User: The target is a LysR family transcriptional regulator from Pseudomonadota, possibly just one domain of it.

Target sequence: MLDLRRLRYFVALADELHFGRAAQRLHVAQPPLTRQIGLLEAELEFPLFQRTSRTVQLTTAGRRFLPFARAIVDDCVRAEDYARKLARGTAGS

Starting nanobody, numbered sequentially: QVQLQESGGGLVQPGGSLRLSCAASGSIARASKMGWYRQPPGKQREWVATIWSGGYIQYADSVKGRFAISRDNAKNTVYLQMNDLKPEDTAVYYCNAMKYNLESWGQGTQVTVSS

In silico complex, binder last:
Amino acid sequence: MLDLRRLRYFVALADELHFGRAAQRLHVAQPPLTRQIGLLEAELEFPLFQRTSRTVQLTTAGRRFLPFARAIVDDCVRAEDYARKLARGTAGS
Amino acid sequence: QVQLQESGGGLVQPGGSLRLSCAASGSIARASKMGWYRQPPGKQREWVATIWSGGYIQYADSVKGRFAISRDNAKNTVYLQMNDLKPEDTAVYYCNAMKYNLESWGQGTQVTVSS
């Protein structure tokens, strides 16, 4: 089953196209970010990013996978927000 | 613990060739993603090449056309054929393998290119 942390890391890197900025946005160090992206690629059995000395770019497969990853991450955020409203309604009494 | 064993390093003249091997065993056997990194003297470790179990391959720009990565899935072994070696290829070469929830590194093999 896909790991939500790895999907969040993938979406952040895809948005920033820069490991340093993505790591900063996620509040993690760069080595853990790099490792989790690599493990996601190993699970999917294809690269998500092209490796060059100058830029970070999505592969064709990465571009095609991104909408699914983004939808899952967005739905998780919406679910968490809704759960907080339920808890506040209960706790606010 | 030795789950990745590199071999094939050595001293070679510029323009020469070497073939590195890395055998995976134990929990990292049948890794879907295997590759090579190198650490030149006094520099940070840098990526060289990656191969997936399905045959997808990527190379660093500095080695394209000179190096060829391949794998034998039955032997759980990845190879790096290094041709037209240059002094800047001098480094410790490390094997890396990844599965869903596992990553492993080899101990490294020295490649020295000098006249």

Advisor: All structures and effects described here come from a prediction model, and real binding may differ.

User: What does S53R+N101I do to the nanobody?

Advisor: This mutant ranks worse, so the starting nanobody remains the working design. Originally, S53 in CDR2 only grazes target E45, while N101 in CDR3 hydrogen-bonds to target R6. An isoleucine side chain cannot make that bond, but the mutant has no reliable placement on the target, leaving the cause uncertain.

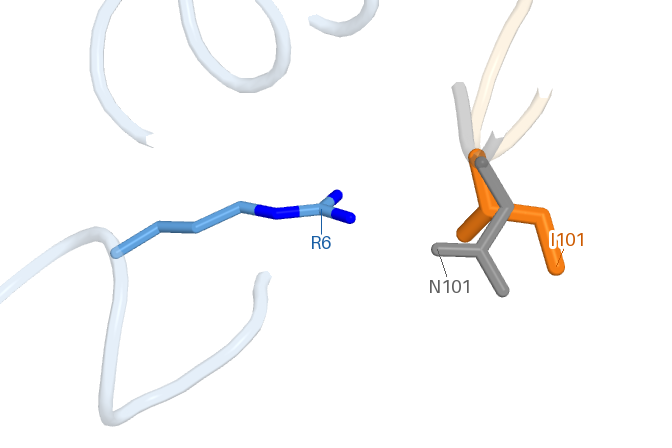
N101I near target R6, with the old side chain in gray, the new one in orange and target residues in blue. Here and below, any dashes link polar atoms that lie close in one sampled model; only those that persist from model to model count as bonds in the text.

User: What about G54K?

Advisor: It is predicted to boost binding and becomes the working design. The CDR2 glycine has no steady contact, whereas lysine lies against target E45 and forms a salt bridge with it, probably explaining the gain. Nanobody D61 also picks up hydrogen bonds to the target's S53.

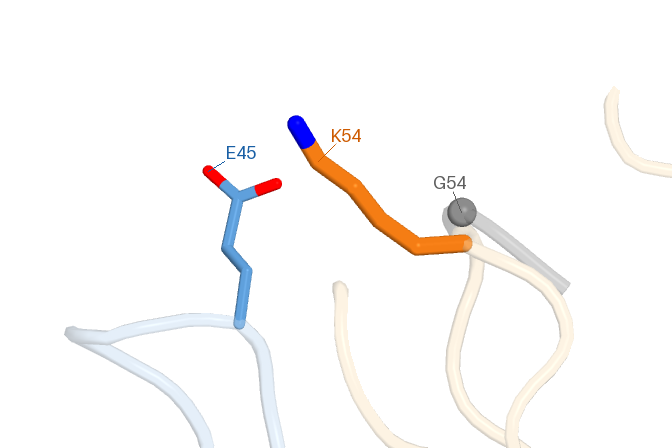
G54K beside target E45.

User: How does K54Q+M98D fare?

Advisor: It ranks far worse and is dropped. Glutamine removes the charge that pairs with target E45. Aspartate puts a charge in CDR3 where methionine rests on G38 and L39, a nonpolar patch of target helix. Either could hurt, though the mutant's docking is too uncertain to show new contacts.

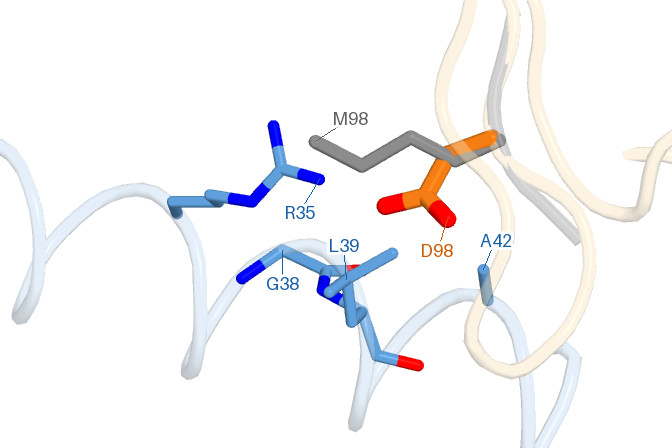
M98D, laid onto the earlier design's pose, with target R35, G38, L39 and A42.

User: And Y56R+Q58L?

Advisor: The pair underperforms in silico, so the working design stays. Both original CDR2 residues meet a target loop: Y56 covers F46 and P47, while Q58 touches P47 and hydrogen-bonds to the F49 backbone. The substitutions remove an aromatic ring and a polar amide, plausible losses, although no dependable binding arrangement emerges.

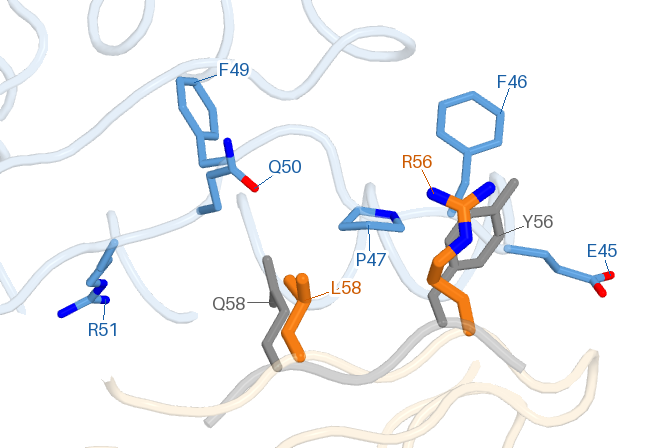
Y56R+Q58L with target E45, F46, P47, F49, Q50 and R51.

User: What happens with S53E+E103L?

Advisor: It is predicted to diminish binding and is set aside. In CDR3, E103 lies along target R35 and forms a salt bridge with it. Leucine keeps the contact but loses the charge pairing, a likely cost. Nanobody E53 finds no steady partner, though its share in the result is unknown.

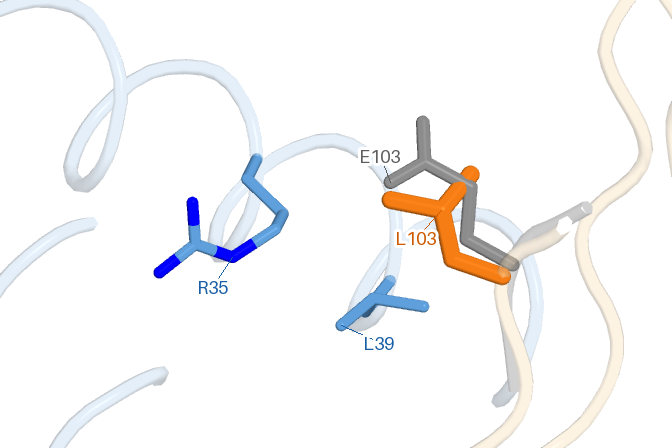
E103L with target R35 and L39.

User: What is the effect of W52F+N101D?

Advisor: This mutant ranks far better and takes over as the working design. In CDR2, phenylalanine touches the same target residues as tryptophan: E41, E45, F46 and P47. D101 gives up the asparagine's hydrogen bond and only brushes target R6, R35 and L39. The smaller ring may fit better, and a negative charge may suit the nearby arginines, but the contacts neither explain so large a gain nor separate the substitutions.

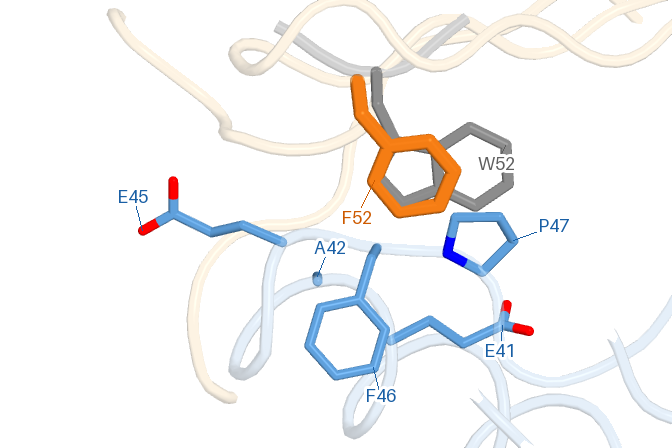
W52F with target E41, A42, E45, F46 and P47.

User: What about M98E+D101M?

Advisor: It is predicted to be severely damaging and is not kept. Glutamate brings a charge to the methionine's site on target G38 and L39, while M101 removes a negative charge near target R6 and R35. With no credible docking for the mutant, both remain possible causes.

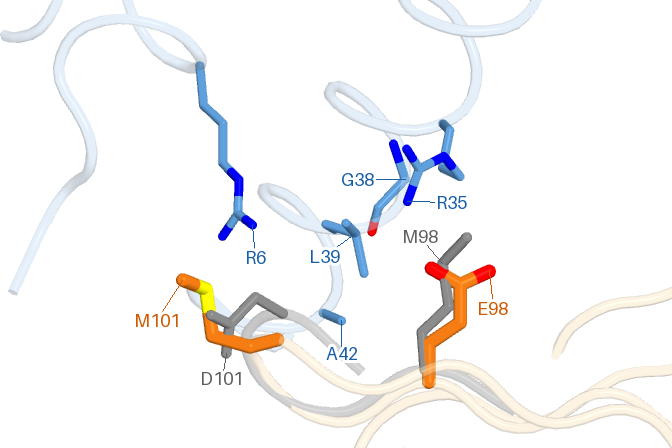
M98E+D101M with target R6, R35, G38, L39 and A42.

User: And L102D on its own?

Advisor: It is predicted to be tolerated, ranking about the same, so L102 stays. Leucine and aspartate alike make only glancing contact with target L39. Such different chemistry having so little effect suggests that this CDR3 side chain contributes little.

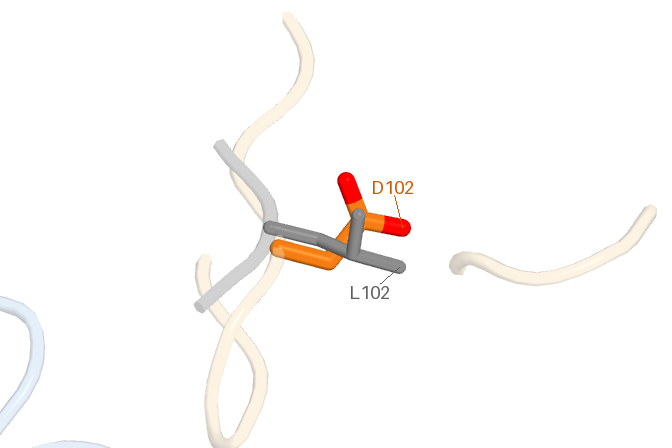
L102D, with no target residue close enough to be drawn.

User: How does F52L+Y56T do?

Advisor: It ranks far worse and is discarded. L52 still touches target F46 and P47 but no longer reaches E41 or E45, and T56 keeps P47 while losing F46. Nanobody K33 also moves away from the like charge of target R51, but any relief seems outweighed by the loss of two broad aromatic surfaces.

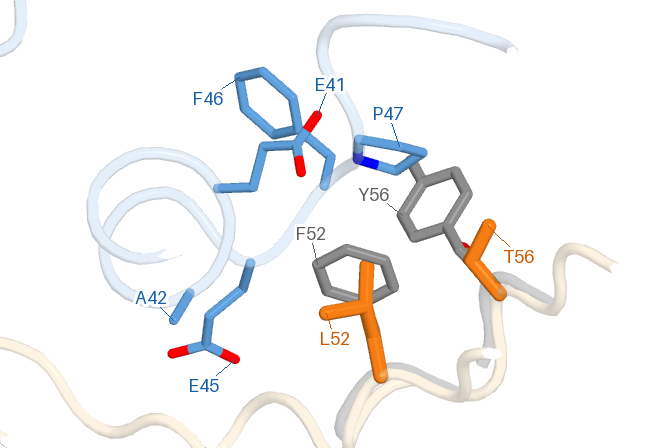
F52L+Y56T with target E41, A42, E45, F46 and P47.

User: What does F52N+L102I give?

Advisor: A mutant that is predicted to bind far worse, leaving the working design unchanged. It cannot be placed with confidence. Since position 102 accepts even aspartate, suspicion falls on the small, polar asparagine, which replaces a ring spanning target E41, E45, F46 and P47.

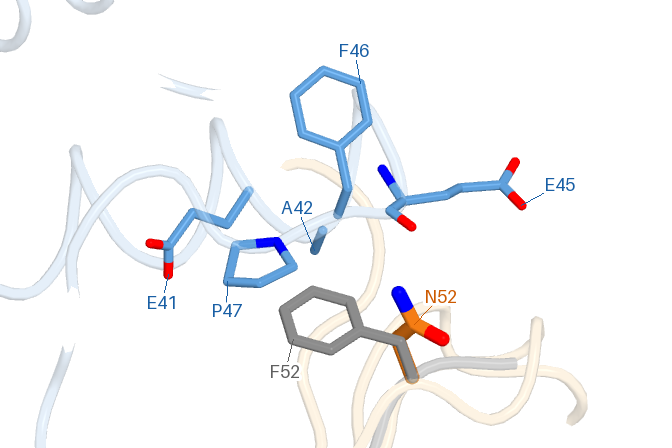
F52N, laid onto the earlier design's pose, with target E41, A42, E45, F46 and P47.

User: What about Y56R+Y100L?

Advisor: This one underperforms in silico and is not adopted. In CDR3, Y100 only skims target R6 and L39, whereas L100 touches E43 and hydrogen-bonds through its backbone to R6. Nanobody M98 also gains contact with target R35. However, R56 holds only P47 where tyrosine also covers F46, a loss that may outweigh those additions.

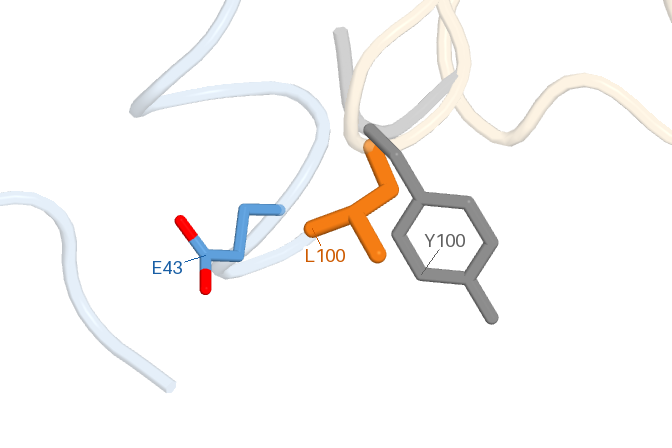
Y100L beside target E43.

User: And F52H+Y100F?

Advisor: It ranks far worse, so neither substitution is kept. F100 makes the same new contacts as L100. H52 retains target E41, F46 and P47 but loses E45, as does nanobody S32. Histidine's smaller, more polar ring may fill this site poorly, though its effect is not isolated.

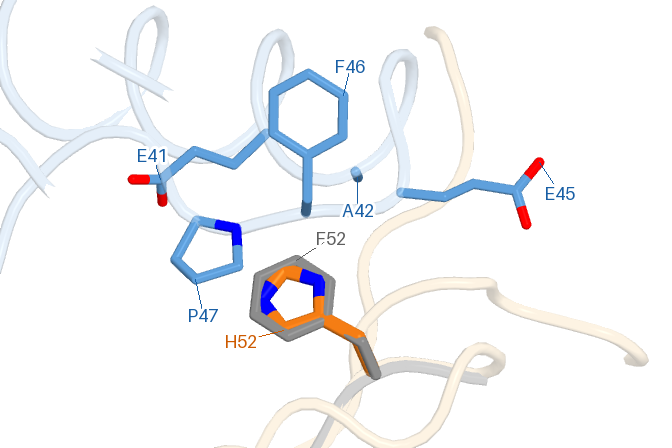
F52H with target E41, A42, E45, F46 and P47.

User: What does F52I do alone?

Advisor: It is predicted to diminish binding, and F52 stays. Isoleucine touches target E45, F46 and P47 but misses E41. Nanobody K54 also loses its contact and salt bridge with E45, and Q58 comes off P47, although M98 gains target R35. Hydrophobicity alone seems insufficient: the flat ring may also keep its CDR2 neighbors seated.

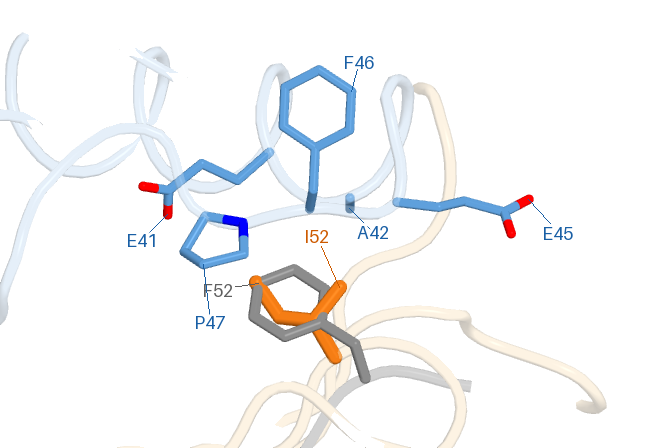
F52I with target E41, A42, E45, F46 and P47.

User: How about K33R+Y59L?

Advisor: The ranking is essentially unchanged, and so is the working design. In CDR1, arginine preserves the lysine's salt bridge to target E41, its contact with A42 and its proximity to positively charged R51, while adding G38. L59 just grazes R51, where tyrosine has no steady contact. Nanobody M98 gains target R35, and S32 loses target E45. Either positive residue appears workable at 33.

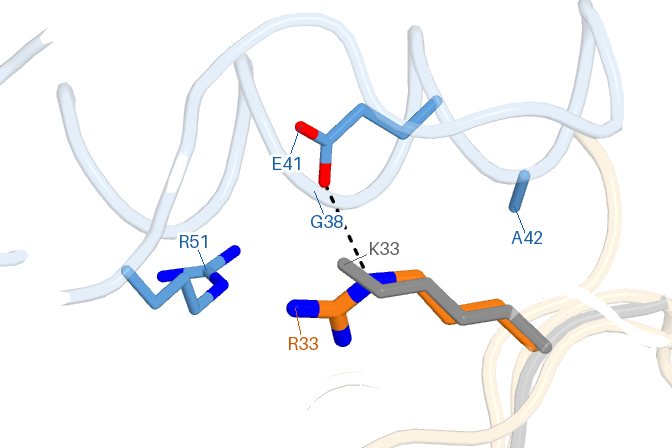
K33R with target G38, E41, A42 and R51.

User: What happens with S32D+Y56L?

Advisor: It is predicted to be damaging and is left behind. S32 in CDR1 hydrogen-bonds to the backbone of target A42 and touches E45. Aspartate rests on A42 without that bond and brings a negative charge close to E45. L56 keeps target F46 but loses P47. Repulsion and reduced coverage could both contribute.

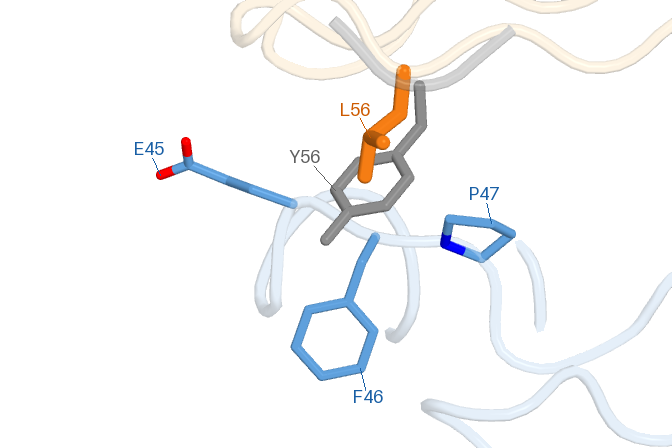
Y56L with target E45, F46 and P47.

User: And S32P+Y56W?

Advisor: This mutant outperforms the working design in silico and replaces it. Proline gives up the serine's hydrogen bond but sits against target A42 and E45, and tryptophan covers F46 and P47 with a larger ring system. Nanobody M98 now touches target R35, and D101 gains a backbone hydrogen bond with it. A stiffer CDR1 or broader aromatic contact may help, but neither substitution can be credited alone.

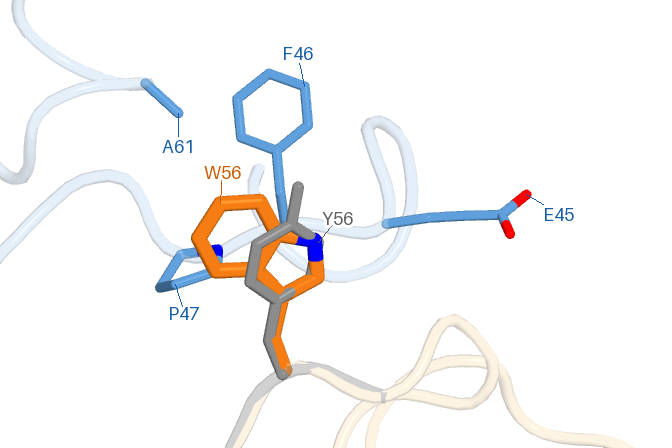
Y56W with target E45, F46, P47 and A61.

User: What is the result of Q58H+L102M?

Advisor: It ranks worse and is not carried forward. H58 touches target P47 and Q50 but lacks the glutamine's hydrogen bond to the F49 backbone. M102, like leucine, hardly meets target L39, so the missing bond is the likelier cause.

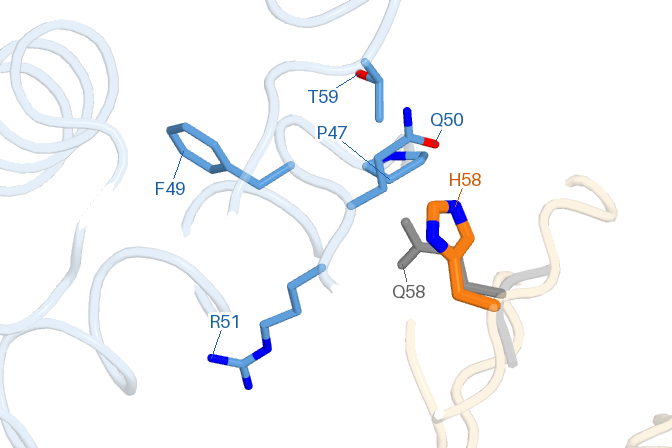
Q58H with target P47, F49, Q50, R51 and T59.

User: What about Q58N+M98R?

Advisor: It is predicted to bind far worse, so the working design stands. The mutant has no trustworthy placement. The shorter asparagine may not reach the backbone of target F49. Arginine puts a positive charge where methionine lies against target R35, G38 and L39, which could mean both repulsion and poorer packing.

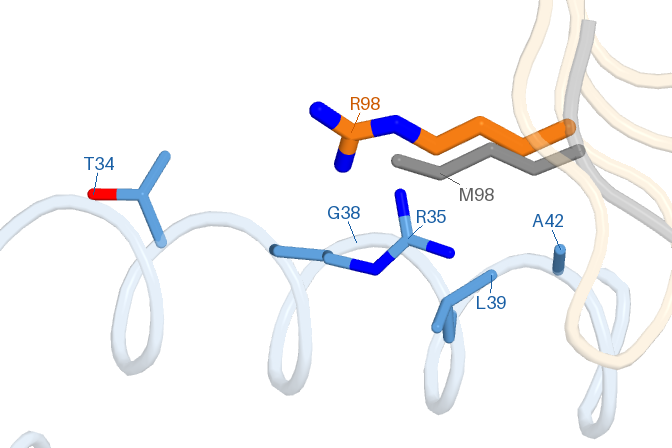
M98R with target T34, R35, G38, L39 and A42.

User: And S53K?

Advisor: It is predicted to be tolerated, with no real gain, and is not kept. Serine only grazes target E45, and lysine makes no steady contact, although nanobody D61 gains a hydrogen bond to the backbone of the target's S53. Unlike K54 next door, this lysine forms no salt bridge, so the exact position of the charge seems to matter.

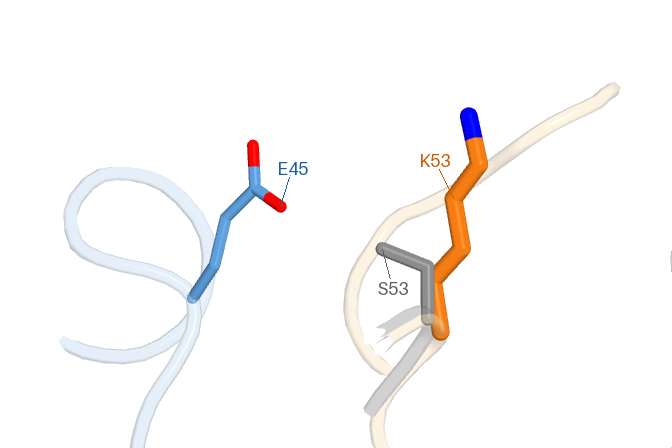
S53K near target E45.

User: Which design is best overall?

Advisor: The one carrying S32P+W52F+G54K+Y56W+N101D. It ranks far better than the start, and its predicted interface is moderately confident.

Final sequence: QVQLQESGGGLVQPGGSLRLSCAASGSIARAPKMGWYRQPPGKQREWVATIFSKGWIQYADSVKGRFAISRDNAKNTVYLQMNDLKPEDTAVYYCNAMKYDLESWGQGTQVTVSS

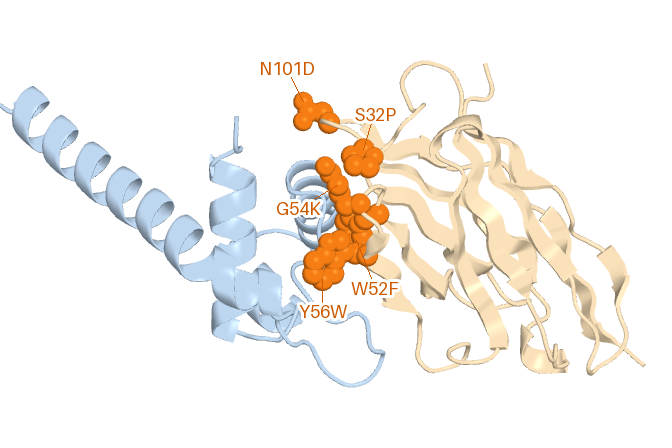
The whole final complex, with the target in pale blue, the nanobody in pale orange and side chains that differ from the start as orange spheres.

User: What does this target want from a binder?

Advisor: The predictions favor aromatic rings against the target loop at F46 and P47: phenylalanine at nanobody position 52, also reaching E41 and E45, and tryptophan or tyrosine at 56. Beside them, Q58 bonds to the backbone of target F49, and framework W47 rests on target R51.

They also favor matched charges. Positive residues at nanobody 33 and 54 pair with target E41 and E45, while D101 and E103 form salt bridges with target R6 and R35 in the final model. Uncharged packing completes the interface, with M98 on target R35, G38 and L39, and P32 on target A42 and E45. Nanobody positions 53 and 102 appear to offer little.

The predictions disfavor aliphatic or polar replacements for F52, nonaromatic residues at 56, either charge at 98, aspartate at 32, and losing Q58 or the charges at 54, 101 and 103. Most of these warnings come from paired substitutions, so the clearest single lessons are to keep phenylalanine over isoleucine at 52 and to place a lysine at 54, facing target E45.